# A minibinder against a YdhG-like protein

A tyrosine on one of the target's loops offers a broad aromatic face for a binder to lean against. It belongs to a bacterial YdhG-like domain-containing protein, and our candidate partner is a 72-residue minibinder.

Target sequence: MQSKATTVDQYLASLPEDRRAAISAVRDVILENLDANYAEGMQYGMIGYYVPHKVFPAGYHCAPKQPLPFASLASQKSHMAVYLMCVYGQPEQEKWFREAWAKTGKKLDMGKSCVRFKKLEDVALDVIGEAIRRVPAKAYIEHYESVIRPPAKKKAPGAAKKAPAAKKAPAAKKKPAAKKRA

Starting design: VDFSLDEILDDPFGVAFYLLHKVFSPSDPNYDAYYDFLKEFVRIYNAKNENFELRLKFRDDGSMYLSMEPRQ

Co-folded model of the target and the binder:
């Protein structure tokens, strides 16, 4: 769940004791392995690990005032999760991650963007730590820039669609001001 | 897009965060299907999330993406 907490300590204090203990243990592993050019803080209502604007001034493509997310850690309704942008979408990293986890003999509950767990003993902590350590900020930024495109300054030949033939008028698409658009 | 309803309901933020990290090109043969899915996902997410909302946005070349913003 996305929290209103403004600090990581406030977020942790809001958790039930068993969730706080497990999240804190994973947090410690992340912090021990985090490249110095990343930072920790609340982001999107969760514990975030991100590339600060002083390192990557462009920020997140969808919200430039947000620093570029790298990983996140949260207690969700039915489970806890580590969100690993540093692994997902990178085939070599994902292959390594799955193989390393299998070697521990622990079961892996991995979605498209996260590892889910219900108990700390289900987590291959050393694999999490190595996944974080393997991706310094410079490499992550280079990968991120390679998978997104900068906004076009003018129309390309073959004019791209602004949106499919939706039920709404095209002019509303440029300034949807109305968050009520489909 | 290969999310089940159970995945969306169990971890809507995980689905949202995955989608936030992507840009969907109009040259993709699945572009229209992505548009329909993203519209519906935004509706479902925003109906249940009190603190943040998703918005579907477009670049000038027609590429689409989501943004996540704190609610006022």
């Amino acid at each position: 769940m996305q929290s209103k907490a403004t600090t990581v300590d406030q977020y942790l204090a809001s958790l039930p004791e068993d969730r706080r203990a497990a999240i804190s243990a994973v947090r410690d592993v992340i912090l021990e392995n985090l490249d110095a050019n990343y930072a920790e803080g609340m982001q999107y209502g969760m514990i975030g690990y991100y590339v600060p604007h002083k390192v990557f001034p462009a920020g997140y493509h969808c919200a430039p005032k947000q620093p570029l997310p790298f990983a996140s850690l949260a207690s969700q309704k039915s489970h806890m999760a580590v969100y690993l942008m540093c692994v997902y979408g990178q085939p070599e990293q994902e292959k390594w991650f799955r193989e390393a986890w299998a070697k521990t003999g622990k079961k892996l509950d991995m979605g498209k963007s996260c590892v889910r767990f219900k108990k700390l003993e289900d987590v291959a902590l050393d694999v999490i730590g190595e996944a974080i350590r393997r991706v310094p900020a410079k490499a992550y930024i280079e990968h991120y820039e390679s998978v997104i495109r900068p906004p076009a300054k003018k129309k390309a030949p073959g004019a791209a669609k602004k949106a499919p033939a939706a039920k709404k008028a095209p002019a509303a698409k440029k300034k949807p001001a109305a968050k009520k658009r489909a | 897009v290969d999310f089940s309803l159970d995945e969306i309901l169990d971890d809507p933020f995980g689905v949202a965060f995955y989608l936030l990290h992507k840009v969907f090109s109009p040259s993709d043969p699945n572009y229209d299907a992505y548009y329909d899915f993203l519209k519906e996902f935004v509706r479902i997410y925003n109906a249940k999330n009190e603190n943040f909302e998703l918005r579907l946005k477009f670049r000038d070349d027609g590429s689409m993406y989501l943004s996540m913003e704190p609610r006022q």

That tyrosine is the target's Tyr44, which meets the binder's second helix and both of its strands. All structures and binding effects here are computed, and none is a laboratory measurement. Each variant is built on, and compared with, the best design so far, which I call the working design.

## 1. N51L

The binder's Asn51, in a loop, hydrogen-bonds to the backbone of the target's Gln2 and rests against Lys4. With N51L, predicted affinity improves over the starting design. The binder shifts, and leucine lies along the target's Ser3 and Lys4. Nonpolar contact with this end of the chain is probably worth more than an exposed hydrogen bond. N51L is carried forward.

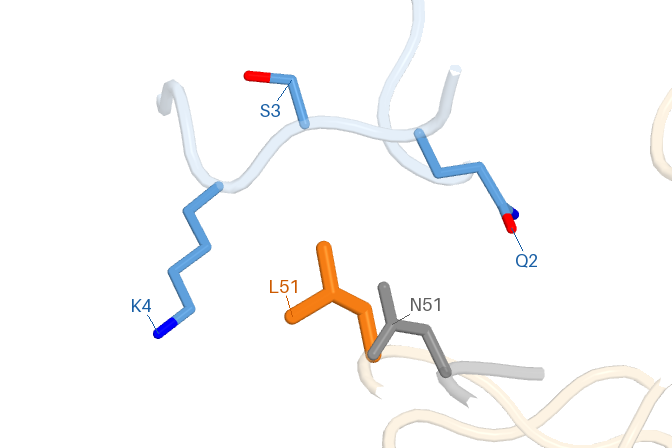
N51L beside the target's Gln2, Ser3 and Lys4, with the old side chain gray, the new one orange and target residues blue. These views use one predicted model apiece and draw its polar contacts as dashes; the description keeps to bonds found in a majority of the models.

## 2. L20M and F58Y

Leu20, in the binder's second helix, touches the target's Tyr44 and Tyr60 and bonds through its backbone to His61. The binder's Phe58, in the first strand, only grazes the target's Ala172. With L20M and F58Y together, modelled binding improves.

Met20 keeps the backbone bond and now meets the target's Cys62, while Tyr58 lies against Ala166, Lys168, Ala169 and Pro170 in the target's tail. Methionine's flexibility or the added tail contact could be responsible, but the two cannot be separated. Both join the working design.

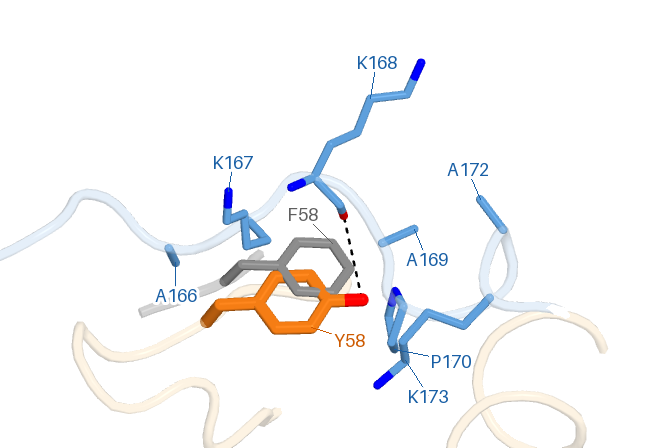
F58Y and the target's tail from Ala166 to Lys173.

## 3. F13L

Phe13, in the binder's second helix, sits among the target's Gln2, Tyr44, Met46 and Tyr83. Should F13L be adopted, we would expect the target to be held more weakly. Leucine keeps Gln2 and Met46 but reaches neither tyrosine, and the binder's Phe17 moves toward Tyr44 and Met46. Leucine seems to give up the ring's contacts without adding any of its own, so Phe13 stays.

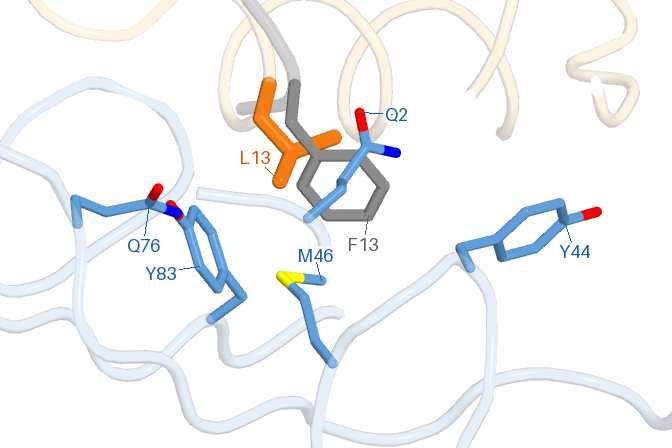
F13L among the target's Gln2, Tyr44, Met46, Gln76 and Tyr83.

## 4. G14D and R59I

Gly14, in the binder's second helix, makes a backbone hydrogen bond to the target's Ser113. The binder's Arg59, in the first strand, brushes the target's His61 and the stretch from Ile148 to Pro151. The computed verdict on G14D with R59I is detrimental.

Asp14 adds hydrogen bonds to the target's Lys112 and Ser113, and Ile59 touches Pro151. The extra bonds may not repay the cost of partly burying a charge, or the arginine may be missed. Neither mutation is kept.

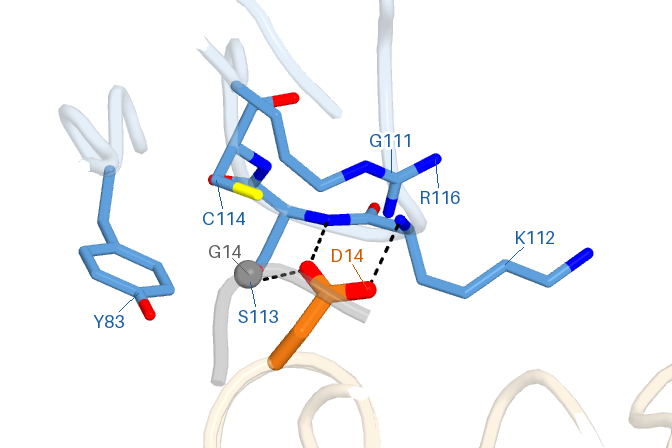
G14D beside the target's Gly111, Lys112, Ser113 and Cys114.

## 5. F13D

We return to the binder's Phe13, nestled against the target's Gln2, Tyr44, Met46 and Tyr83. Predicted affinity following F13D turns out about unchanged. Aspartate touches Met46 and hydrogen-bonds to the target's Gln76, while the binder's Phe17 again moves toward Tyr44. The new polar bond, which leucine cannot make, may offset the missing ring. The working design keeps phenylalanine.

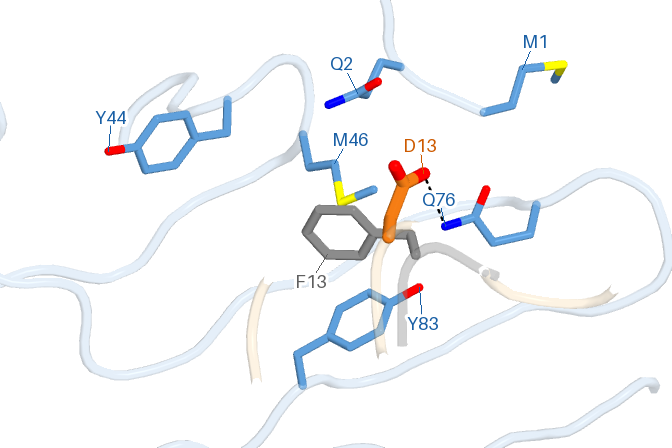
F13D with the target's Tyr44, Met46, Gln76 and Tyr83.

## 6. Y45L

Tyr45, in the binder's third helix, hydrogen-bonds to the target's Gln2. The Y45L variant is predicted to bind far less tightly than the working design. Leucine finds no lasting contact with the target, and the binder repositions. Tyrosine's reach and hydroxyl probably help hold the target's N-terminal segment in place, so it stays.

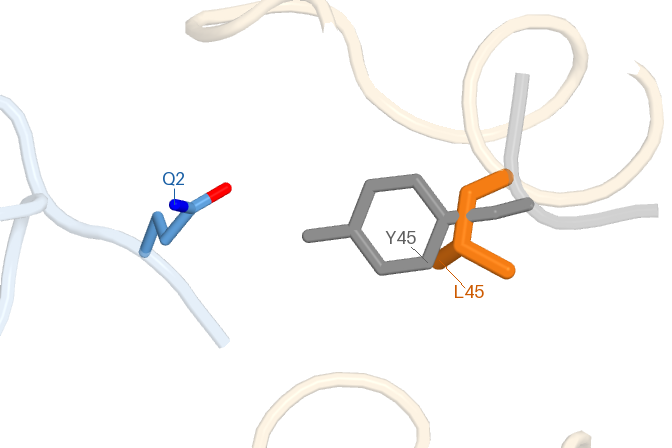
Y45L near the target's Gln2.

## 7. D11R and L66F

The binder's Asp11, in the loop before the second helix, lies against the target's Tyr83 and hydrogen-bonds to it. Leu66, in the binder's second strand, scarcely reaches the target's Cys62. With D11R and L66F, predicted affinity is greatly diminished.

Arg11 loses Tyr83 and comes up against the target's Arg116, while Phe66 remains peripheral. A lost bond and charge repulsion are the likely trouble, though L66F may contribute. Both are dropped.

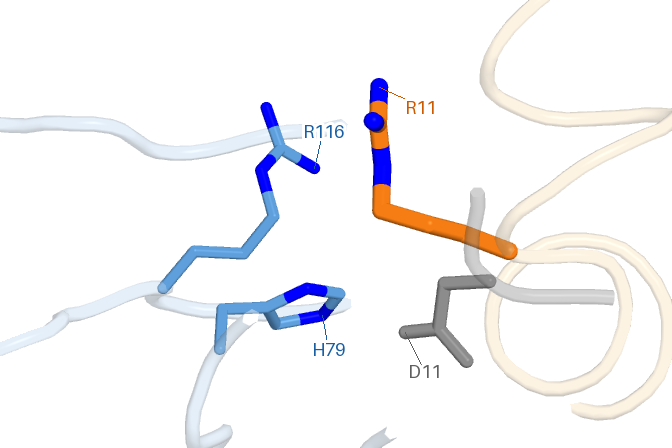
D11R near the target's His79 and Arg116, with the old binder laid onto the new pose.

## 8. M20F

The binder's Met20 touches the target's Cys62 and bonds through its backbone to His61. On introducing M20F, modelled binding worsens sharply. Phenylalanine keeps that bond and adds both a backbone bond and side-chain contact with the target's Tyr60, but leaves Cys62. A rigid ring may fit poorly against this loop, nudging the rest of the binder out of place. Methionine is retained.

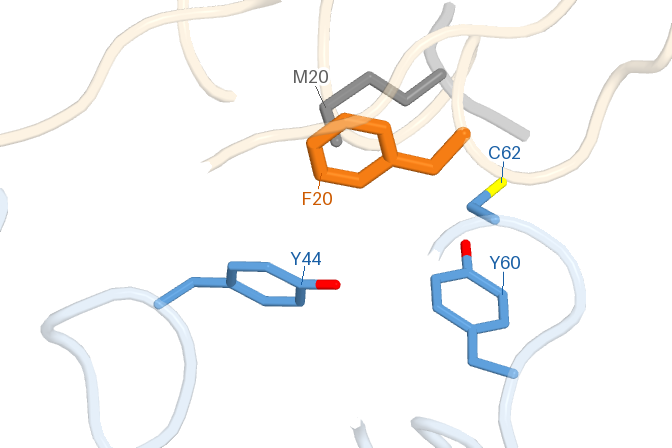
M20F among the target's Tyr44, Tyr60 and Cys62.

## 9. D60S

Asp60, in a binder loop, has no persistent partner on the target. With D60S, the target should be held about equally tightly. Serine has no partner either, which suggests the position matters little, even though some contacts with the target's tail slip away. The mutation is not taken up.

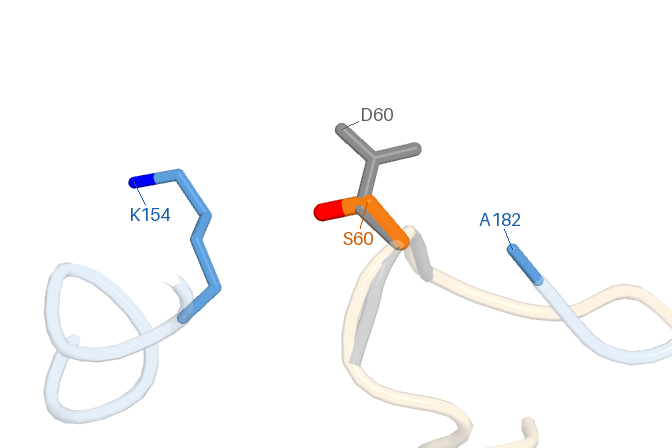
D60S with the target's Lys154 and Ala182, the old binder laid onto the new pose.

## 10. D11F

Here the binder's Asp11, hydrogen-bonded to the target's Tyr83, changes on its own. The computed verdict on D11F is strongly detrimental. The ring meets the target's His79, Cys114 and Arg116 but abandons Tyr83. Since phenylalanine is uncharged, repulsion cannot be the whole story at this position. Both replacements tried are bulky and lose the Tyr83 bond, which argues for the small, acidic aspartate, and it stays.

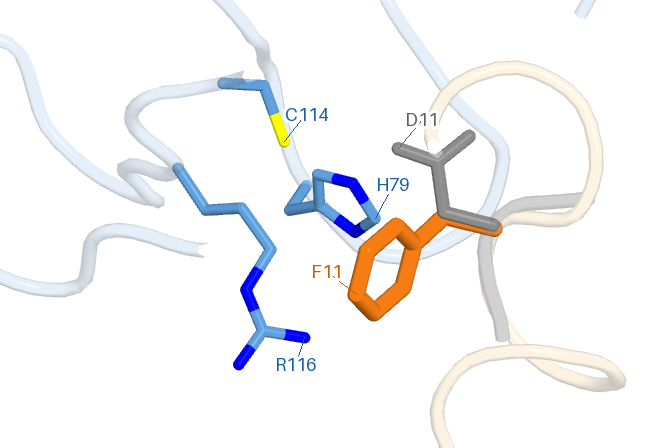
D11F by the target's His79, Cys114 and Arg116, with the old binder laid onto the new pose.

## 11. F13Y

This mutation adds a hydroxyl to the binder's Phe13, whose ring touches the target's Gln2, Tyr44, Met46 and Tyr83. Modelled affinity following F13Y is essentially unchanged. Tyrosine loses Tyr44 but gains the target's Met1 and Gln76, apparently an even trade. Both tolerated replacements reach Gln76, whereas leucine does not. Phe13 remains.

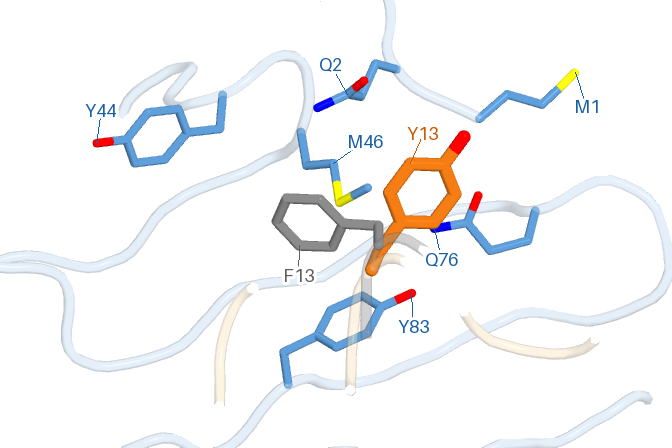
F13Y among the target's Met1, Gln2, Tyr44, Met46, Gln76 and Tyr83.

## 12. H21I

His21, in the binder's second helix, hydrogen-bonds to the target's Tyr60 and Tyr140 and nestles against Tyr60, Pro69 and Met85. The H21I variant is expected to bind much less tightly. Isoleucine touches the target's Tyr60, Met85 and Tyr88 but makes neither bond. This pocket appears to need polar partners for its tyrosines as well as filling, so histidine is kept.

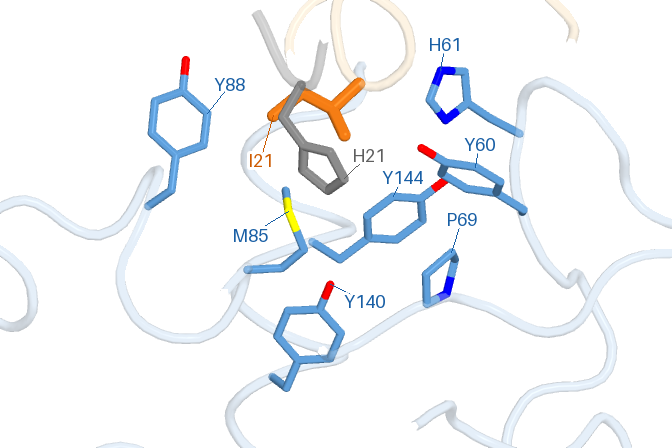
H21I surrounded by the target's Tyr60, Pro69, Met85, Tyr88 and Tyr140.

## 13. Y18F and N49Q

Tyr18, in the binder's second helix, leans on the target's Lys112 and Ser113, and the binder's loop residue Asn49 hydrogen-bonds to the target's Gln2. With Y18F and N49Q, predicted affinity is roughly retained. Phe18 keeps only Lys112, and Gln49 just skims Gln2. Unless the effects cancel, neither the hydroxyl nor the asparagine's bond seems essential. The working design is unchanged.

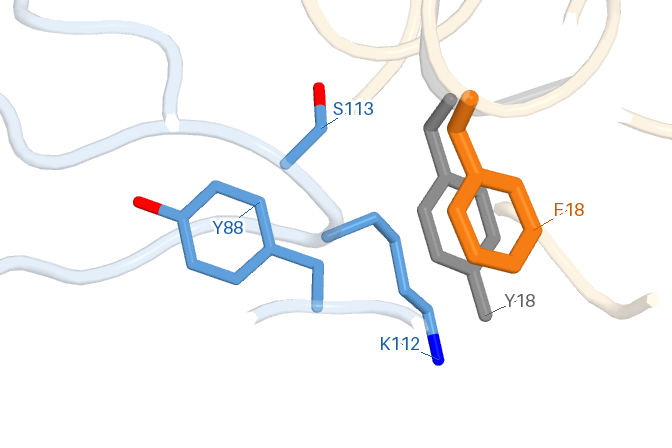
Y18F beside the target's Tyr88, Lys112 and Ser113.

## 14. Y65M

Tyr65, in the binder's second strand, rests on the target's Cys62. With Y65M, modelled binding improves. Methionine touches both His61 and Cys62, and the binder settles so that its His21, Lys22 and Lys57 gain backbone-involving hydrogen bonds to the target's Tyr60, His61 and Cys62, respectively. The slimmer, flexible side chain probably lets this loop sit closer. Y65M enters the working design.

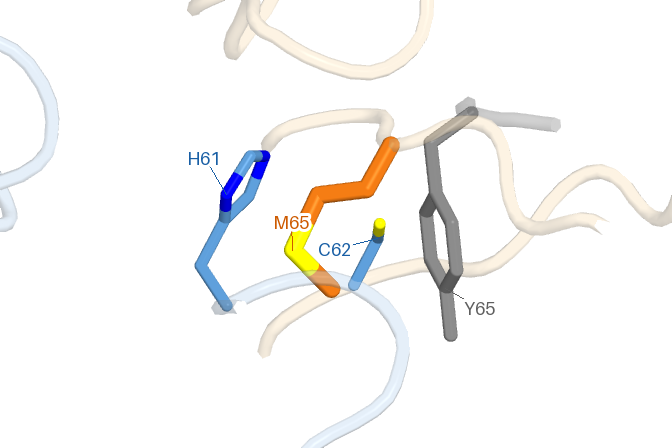
Y65M against the target's His61 and Cys62.

## 15. F17M

Phe17, in the binder's second helix, covers the target's Pro69, Tyr83 and Met85. Should F17M be adopted, the predicted grip would be about the same. Methionine keeps Pro69 and Met85 and exchanges Tyr83 for the target's Tyr44. Hydrophobic bulk seems to matter more here than aromaticity. With nothing gained, phenylalanine stays.

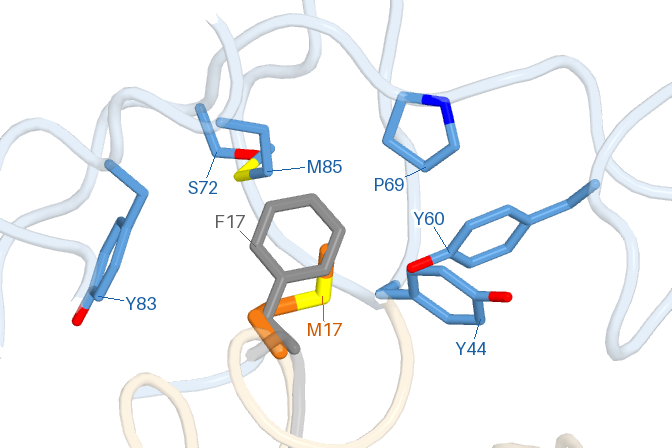
F17M among the target's Tyr44, Pro69, Tyr83 and Met85.

## 16. Y18L and R59E

The binder's Tyr18 lies against the target's Lys112 and Ser113. The binder's Arg59 now hydrogen-bonds to the backbone of the target's Ile148 and touches Pro150. The computed verdict on Y18L with R59E is severely detrimental.

Leu18 meets the target's Tyr88 and Ser113, Glu59 has no stable contact, and the binder's His21 loses a hydrogen bond to the target's Tyr60. Glutamate cannot donate to a backbone carbonyl as arginine can, but losing the ring at position 18 may matter too. Both are discarded.

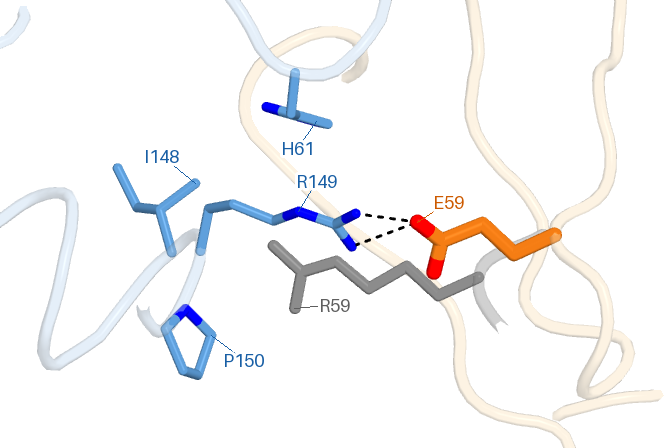
R59E near the target's His61, Ile148, Arg149 and Pro150.

## 17. M20I

In the current working design, the binder's Met20 touches the target's Tyr44 and Tyr60 and keeps its backbone bond to His61. Predicted affinity following M20I turns out lower. Isoleucine preserves these contacts, but the binder's neighbouring His21 loses its backbone bond to Tyr60 and its bond to the target's Tyr140. Like phenylalanine, this branched side chain may be less adaptable than methionine, which stays.

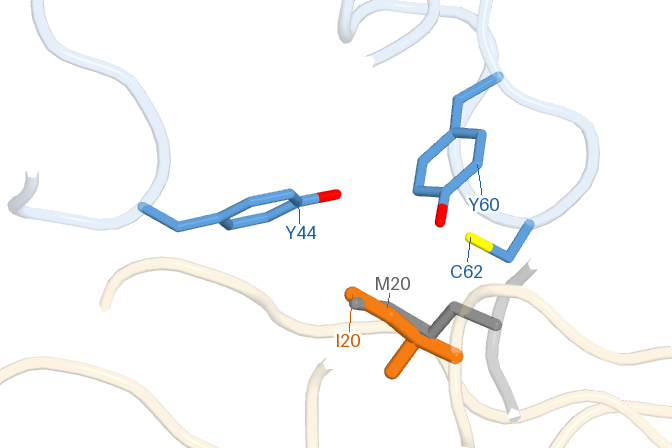
M20I with the target's Tyr44, Tyr60 and Cys62.

## 18. E7D and L66V

Glu7, in the binder's first helix, has no regular target contact, and the binder's Leu66 only grazes the target's Cys62. The E7D and L66V variant is predicted to bind about as well as the working design. Asp7 and Val66 stay just as uninvolved, as one might expect of conservative changes outside the main interface. Neither is carried forward.

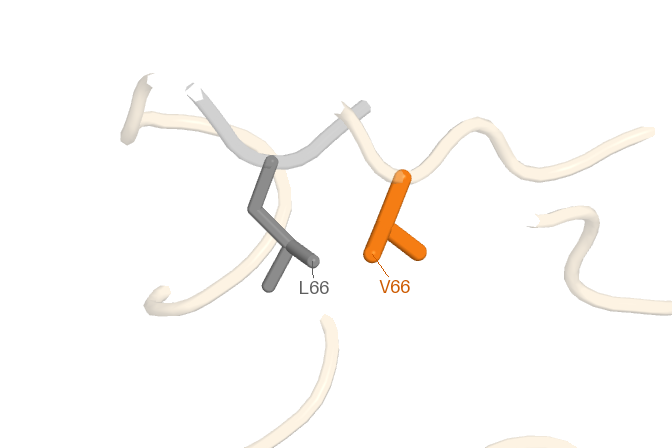
L66V, with no target residue close enough to be drawn.

## What the target wants

The best design is variant 14, carrying L20M, N51L, F58Y and Y65M. It is predicted to bind far better than the start, and its interface is modelled with confidence.

Final design: VDFSLDEILDDPFGVAFYLMHKVFSPSDPNYDAYYDFLKEFVRIYNAKNELFELRLKYRDDGSMMLSMEPRQ

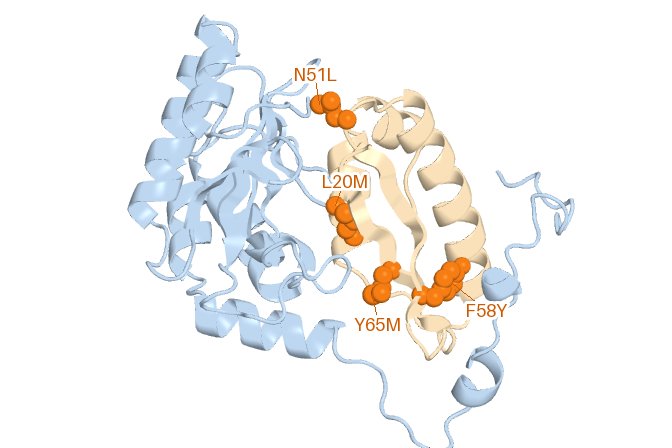
The final complex, with the target pale blue, the binder pale orange and side chains that differ from the start as orange spheres.

The predictions favor a binder anchored by its second helix, with a few well-placed polar groups. They favor the binder's Asp11 for the target's Tyr83, His21 for the target's Tyr60 and Tyr140, and Tyr45 for the target's Gln2. Along the target's loop from Tyr60 to Cys62, they favor flexible methionines at binder positions 20 and 65. Leucine suits binder position 51, against the target's Ser3 and Lys4.

Binder position 17 accepts phenylalanine or methionine, and position 13 accepts phenylalanine, tyrosine or even aspartate. Tyr58, Arg59, Gly14 and an aromatic residue at 18 are reasonable to keep in the binder, though each was tested only alongside another mutation.

The predictions disfavor bulky or positive residues at binder position 11, leucine at 13, phenylalanine or isoleucine at 20, and purely nonpolar replacements for His21 or Tyr45.